# Shaping a minibinder against glutamine--fructose-6-phosphate aminotransferase

Target sequence, from bacterial glutamine--fructose-6-phosphate aminotransferase: MIGAAKEAELVKALFEAPRLIAEALTMDAELKAVAHDISKATDVIFLGRGAMFPLAMESALKLKEISYIHAEGYAAGELKHGPIALVDEYTPTVALAPLDEVFEKTASNLQEVAARGGPVIMIAPARAPDPHGAGIRRVAAPDCHPLIAPLVYAVPMQLLAYYTAVQKGTDVDQPRNLAKSVTVE

Starting minibinder, with 68 residues and three helices: MTLKELIEEMKEVLEIFEKMGFGDFPKKLLKNFIKALEEVYKDGDDDDDDAYERLERLLYQSIESAMQ

In silico complex, binder last:
Amino acid sequence: MIGAAKEAELVKALFEAPRLIAEALTMDAELKAVAHDISKATDVIFLGRGAMFPLAMESALKLKEISYIHAEGYAAGELKHGPIALVDEYTPTVALAPLDEVFEKTASNLQEVAARGGPVIMIAPARAPDPHGAGIRRVAAPDCHPLIAPLVYAVPMQLLAYYTAVQKGTDVDQPRNLAKSVTVE
Amino acid sequence: MTLKELIEEMKEVLEIFEKMGFGDFPKKLLKNFIKALEEVYKDGDDDDDDAYERLERLLYQSIESAMQ
């Protein structure tokens, strides 16, 4: 039997997931604004560590497929071995930065990008510490247990891809009332 | 909220993920969540017998395998 504190934490995380996913759908206005800026770029970098890495890769792939932007997803540890050379003021980086055990490492990677003049969009909970660096923009995501973060953070990534495609004028047909369709109250 | 209600809500979320065109990784993870929750519910012993430990392992295994 798992200890009582760990068991309660896991149960709470699972039962909160539908509500937190619905809450993430309310991020649509801010992600529409980010998409407007991203739609102007020819190259976009997506960063993630751990479970956020698969999401970063899928997000980049979606942007390429729907918006024809040269987007690439990287594990943050790979940043210094090549992708960092692409960073300039015209290449935004979108980072998936939940408050998990690797948050500090992710924040350090974002400071490196910002130091090179790259615009950074950090998807993170409002309570997360601000990384030290100019040009980092936080887009607040629901605070959630790391176990369900891939489900919760998938929402803003889907919204970003959708609004970027709309801004670019590609033929994307998605439900108009996204937040309304996940009403679980 | 009951375990049955959670399963139903997760299935509704999956329908939305599919309708909105979400990628394979979050959809697979959600399907694995639903499957594991259904196994616990079917056994009628949803608070005990390492059911949630098994669920945790399945979820982390899904994340780990997708990272390959």

The site was largely hydrophobic. Target L10, V11, L14, F15, P18 and I21 formed a helical face beside a patch containing target L147, P150, L151, A154 and V155, with polar groups supplied by target E58, K62 and Q158. All structures and changes in binding described here were computed, not measured.

Each candidate was made from the working design, meaning the best design so far. Edits always refer to the binder, as do residues not identified as the target's.

## The central patch and the binder's first loop

The first candidate was F17->I + F33->I + Y52->I + M67->A. F17 had touched target I21 and V155, F33 target L14, L147 and L151, Y52 target V11, and M67 target G50 and P54. Predicted affinity was severely compromised. I17 had no stable partner, I33 kept only target L14 and A67 only target P54, while I52 met target E7 and V11. Losing the reach of the phenylalanines probably mattered, though no edit was isolated.

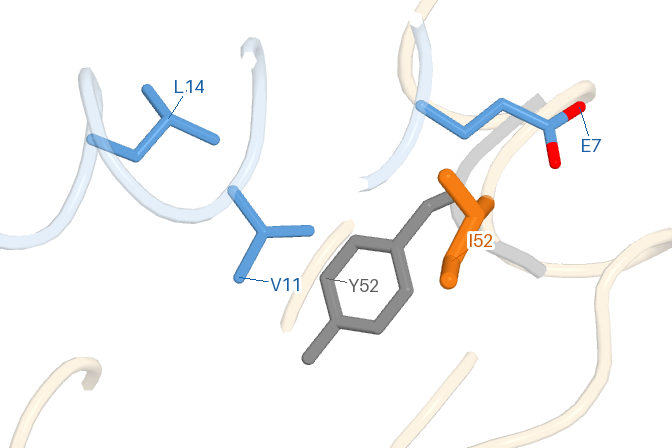
Y52->I beside target E7, V11 and L14, with the old side chain gray, the new one orange and target residues blue. The close-ups each come from a single predicted structure, whose polar contacts are dashed; the description keeps to bonds found in a majority of the models.

In P26->V + M67->V, the proline had rested on target A154 and the methionine on target G50 and P54. Modelled target engagement was comparable to that of the working design, which was retained. V26 kept target A154, added target L151 and formed a backbone hydrogen bond to target E58, while V67 held only target P54. Small gains and losses may have cancelled.

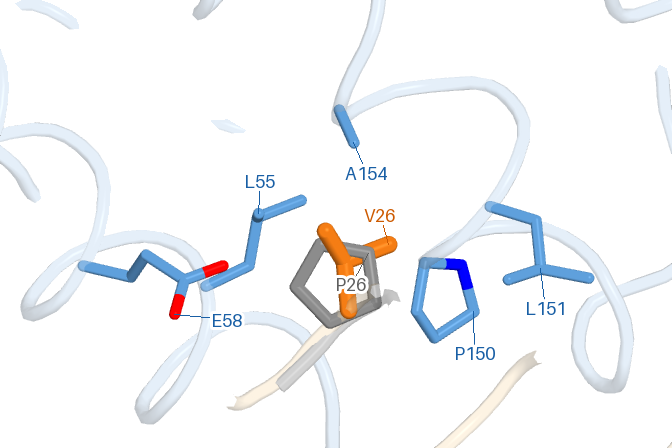
P26->V among target E58, L151 and A154.

F22->R + D50->H replaced a loop phenylalanine lying against target A154, V155 and Q158, and an aspartate without lasting target contact. Predicted affinity turned out much lower. R22 formed a salt bridge with target E65 but left the hydrophobic patch, and neighbouring G21 lost its backbone bond to target K62. H50 found no partner. The ion pair apparently could not replace the ring's packing.

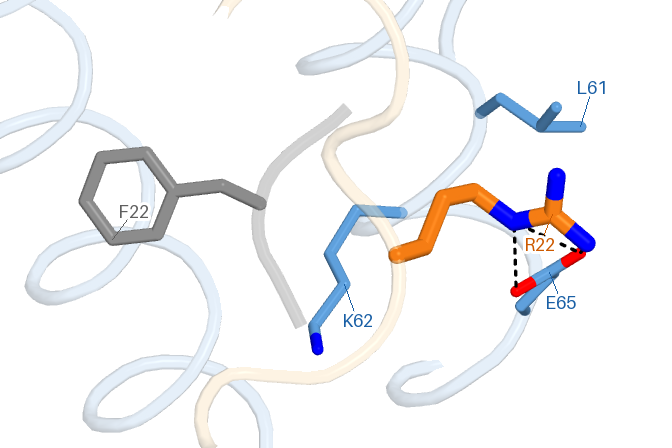
F22->R near target L61, K62 and E65, with the old binder laid onto the new pose.

## Helix 1 and the flanks of the site

V13->T + Y60->R altered a valine touching target P18 and I21 and a tyrosine touching target L147. Computed binding showed parity with the working design, and neither edit was kept. T13 retained target I21, whereas R60 had no consistent contact. Threonine's resemblance to valine probably helped, and the tyrosine contact seemed dispensable here.

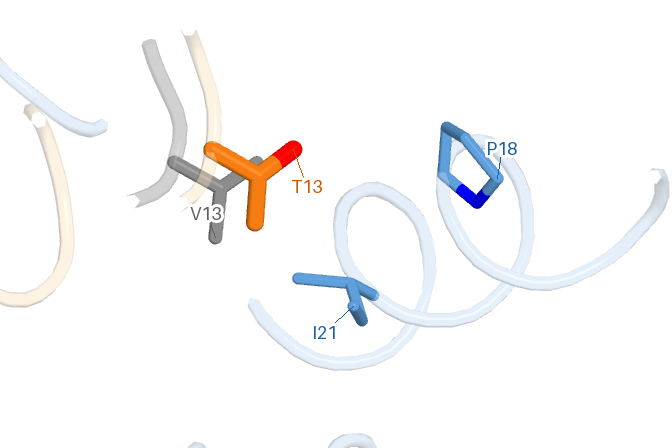
V13->T beside target P18 and I21.

Next came I16->F + F17->Y + M20->H + D49->E. I16 had touched target V182, F17 target I21 and V155, and M20 target L25 and L178, while D49 had no regular partner. The predicted consequence for complex formation was a gain, and all four edits entered the working design.

F16 spread across target L25, L178, S181 and V182. Y17 exchanged its packing for a hydrogen bond to the backbone of target L151, and H20 kept target L178 and a backbone bond to target Q158. E49 sat near the like charge of target E7. The broader ring at 16 and the hydroxyl at 17 were plausible contributors, but their effects could not be separated.

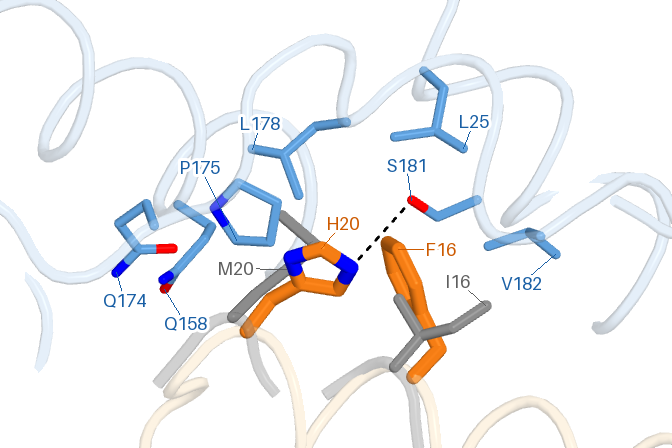
M20->H + I16->F among target L25, Q158, L178, S181 and V182.

## Around the target's N-terminal helix

In E9->R + G21->S + L29->F + E56->K, binder E9 had touched target P18, G21 had bonded to target K62, and L29 had lain on target P150 and L151. E56 by now hydrogen-bonded to the backbone of target E9, L10 and V11. Predicted affinity was compromised. The first three positions kept their partners, with R9 adding target E185, but K56 traded the backbone bonds for a salt bridge to target E7. A carboxylate suits the exposed amides at the start of a helix, and lysine's inability to accept their hydrogen bonds may explain the decline.

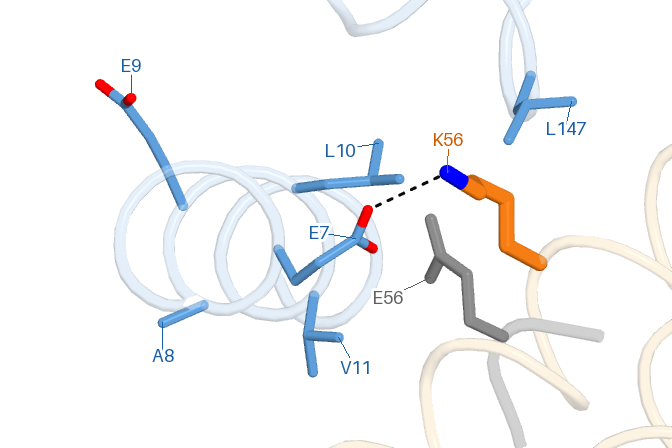
E56->K beside target E7, A8, E9, L10 and V11.

E9->M + F22->N + L30->F + E56->R changed residues that had contacted, respectively, target P18, the patch around target A154, target L151 and the start of the target helix. Modelled engagement was sharply reduced. No reliable bound arrangement emerged, so new contacts could not be read. Removing both the F22 ring and the E56 carboxylate was a likely cause.

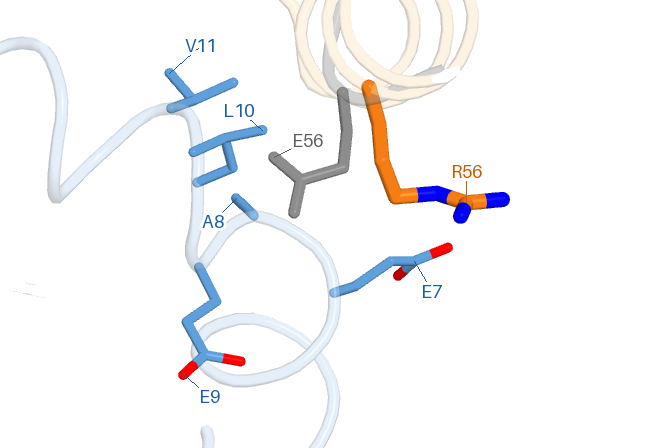
E56->R near target E7 through V11, with the variant laid onto the earlier design's pose.

## The contact faces of helices 1 and 2

In E9->M + Y17->K + F25->I + Y52->F, binder E9 had touched target P18, Y17 the backbone of target L151, F25 target P54, L55 and P150, and Y52 target V11. Predicted affinity turned out far lower. The binder's placement was uncertain, but a lysine in hydrophobic surroundings and a smaller side chain at 25 were both plausible liabilities.

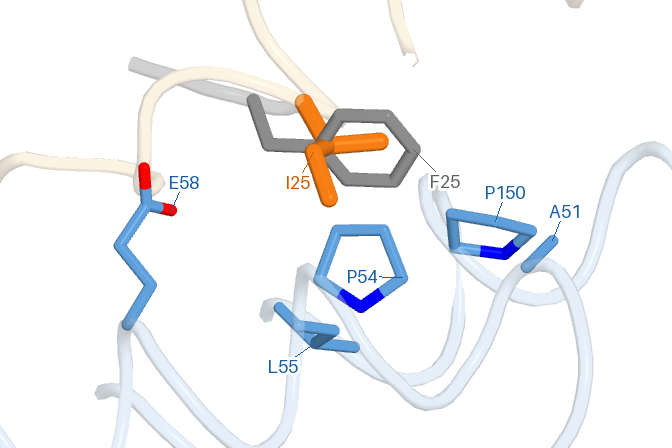
F25->I near target P54, L55 and P150, with the variant superimposed on the earlier design's pose.

L6->A + D24->N edited a leucine spanning target L14, F15 and P18, and an aspartate whose backbone bonded to target E58 despite their like charges. Computed binding showed a loss relative to the working design. A6 reached only target F15, while N24 kept the backbone bond. Any relief of repulsion seemed too small to offset the lost leucine packing.

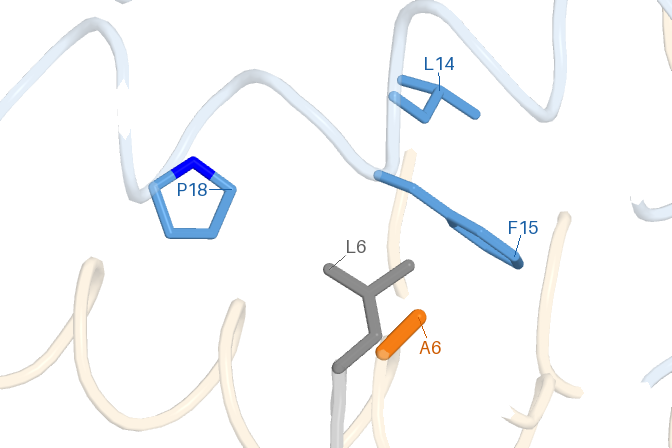
L6->A facing target L14, F15 and P18.

In M1->W + T2->M + E9->L + P26->L, M1 had rested on target F15 and T2 had grazed it, while binder E9 and P26 had met target P18 and A154, respectively. The predicted consequence for complex formation was a large loss. Without a dependable pose, contacts could not explain it. Since valine had been tolerated at 26, the larger leucine might have crowded that spot, though the other edits could also have been responsible.

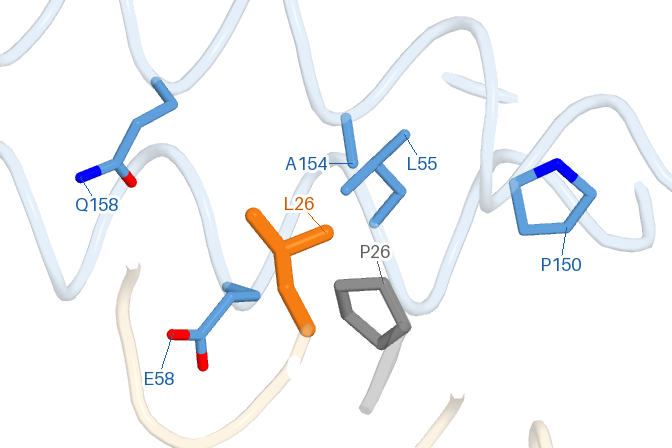
P26->L among target L55, E58, P150 and A154.

## Helix 3 and its neighbours

E9->Y + F22->T + L59->M + I63->E again changed the residues on target P18 and the target A154 patch. In addition, L59 had touched target L10, V11 and L14, and I63 target L147. Expected affinity was severely compromised, and the complex could not be placed with confidence. Losing the loop's ring and setting a charge against a target leucine may each have hurt.

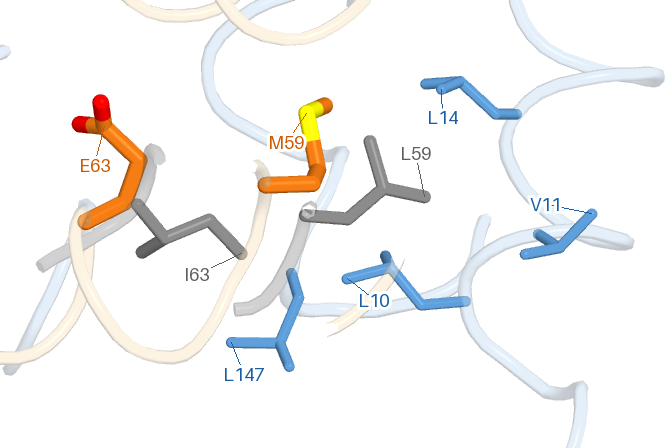
L59->M + I63->E near target L10, V11, L14 and L147, with the variant laid onto the earlier design's pose.

L37->G + Y52->I replaced a leucine on target L14 and a tyrosine on target V11. Modelled engagement improved, and this candidate became the working design. G37 made no persistent contact and I52 only brushed target A8 and V11. Elsewhere, I63 gained target L10 and M10 lost target P18. Smaller side chains may have let the helices settle differently, but the contacts did not clearly explain the gain.

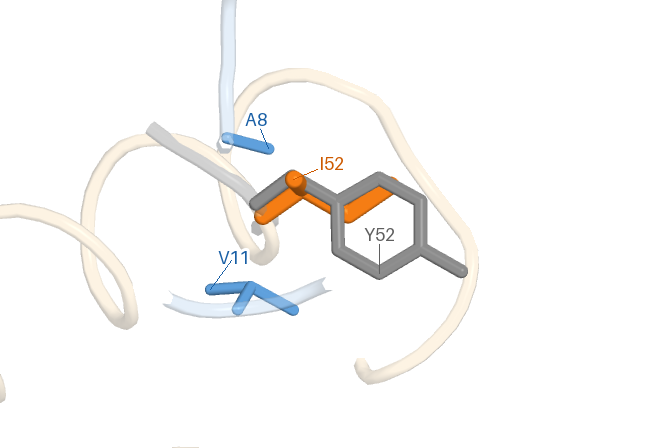
Y52->I beside target A8 and V11.

## The aromatic residues of helix 2

In F33->I + K35->D, the phenylalanine had bridged target L14 and L151, and the lysine had no stable target partner. Predicted affinity turned out much lower. I33 touched only target L14, D35 stayed unengaged, and L6, M10 and L55 each lost some packing. Breaking the bridge was a likely cause, although the charge reversal could also have affected the binder itself.

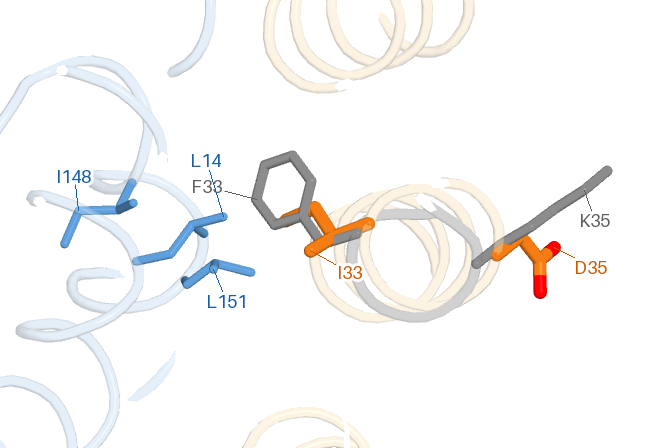
F33->I + K35->D with target L14, I148 and L151.

F25->Y + F33->I combined the same edit to that bridging residue with a change to the ring lying on target P54, L55 and P150. Computed binding fell short of the working design's. Y25 preserved its packing and added a hydrogen bond to the backbone of target A51, while I33 again missed target L151. The new bond apparently did not compensate.

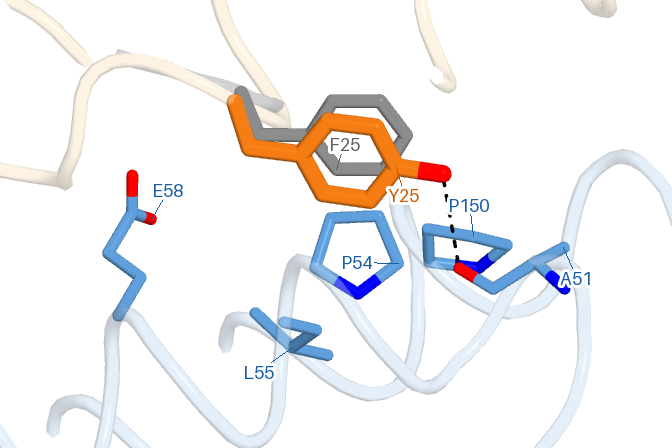
F25->Y among target A51, P54, L55 and P150.

V13->I + F25->Y enlarged both the valine on target I21 and the ring on target P54, L55 and P150. The predicted consequence for complex formation was a large loss. No trustworthy pose was available to show why, though added bulk at both positions may have hindered seating.

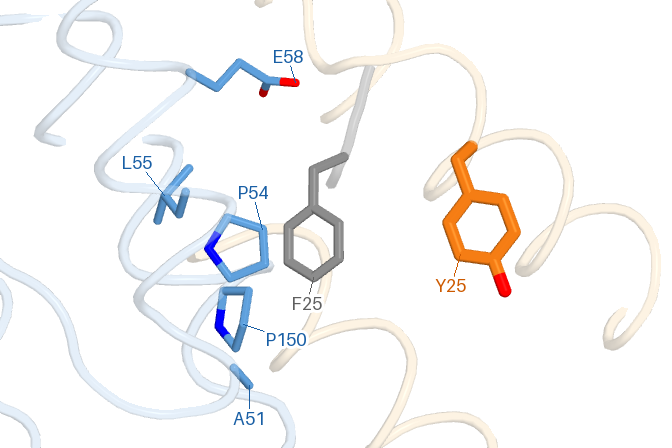
F25->Y near target A51, P54, L55 and P150, with the variant superimposed on the earlier design's pose.

## Along the target's helical face

In V13->I + E56->N, the valine had touched target I21 and the glutamate had bonded to the backbone of target E9, L10 and V11. Predicted affinity was compromised. Yet I13 added target P18, which L6 lost, and N56 kept the backbone bonds and extended them to target E7. The contacts gave no clear explanation, but a neutral amide may suit the partly positive start of a helix less well than a carboxylate.

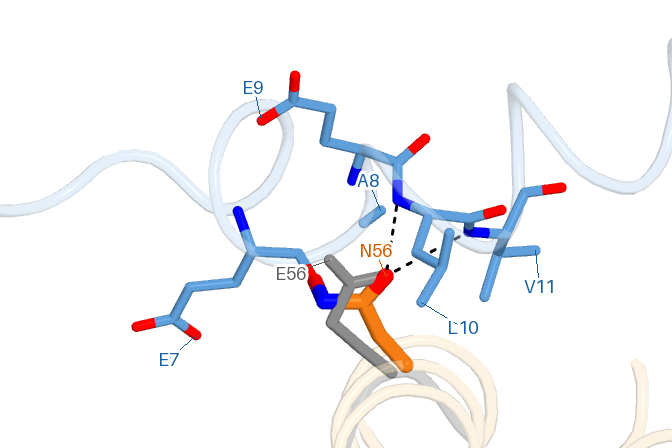
E56->N beside target E7, A8, E9, L10 and V11.

## The whole interface

The best design carried I16->F + F17->Y + M20->H + L37->G + D49->E + Y52->I. It was predicted to bind far better than the starting design, through a confidently modelled interface.

Its sequence: MTLKELIEEMKEVLEFYEKHGFGDFPKKLLKNFIKAGEEVYKDGDDDDEDAIERLERLLYQSIESAMQ

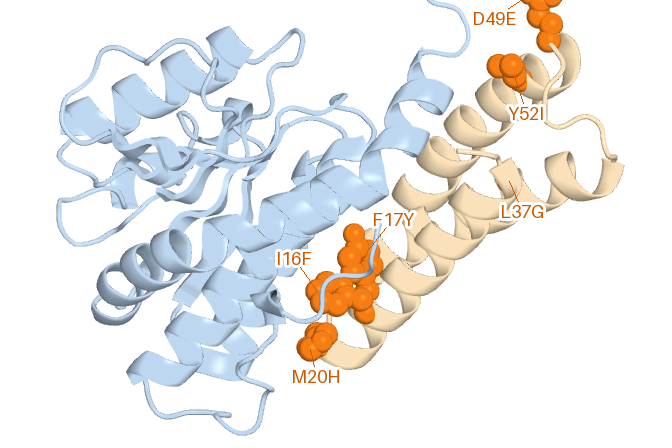
The final complex, with the target pale blue, the binder pale orange and side chains that differ from the start as orange spheres.

The predictions favored an aromatic centre, with F22 on target A154 and V155, F25 on target P54, L55 and P150, and F33 between target L14 and L151. On helix 1 they favored a leucine at 6 and the combination of F16 over target L25 and L178, Y17 bonded to the backbone of target L151, and H20 bonded to target S181. On helix 3 they favored an acidic E56 at the start of the target helix, with hydrophobic L59 and I63 nearby. Smaller residues at 37 and 52 were favored as a pair.

They disfavored candidates with polar replacements at 22, isoleucine at 33, a basic or neutral residue at 56, or extra bulk at 13 and 25, although each of these was seen only alongside other edits. Overall, the predictions favored preserving hydrophobic packing and bonds to the target's backbone over exchanging them for new salt bridges.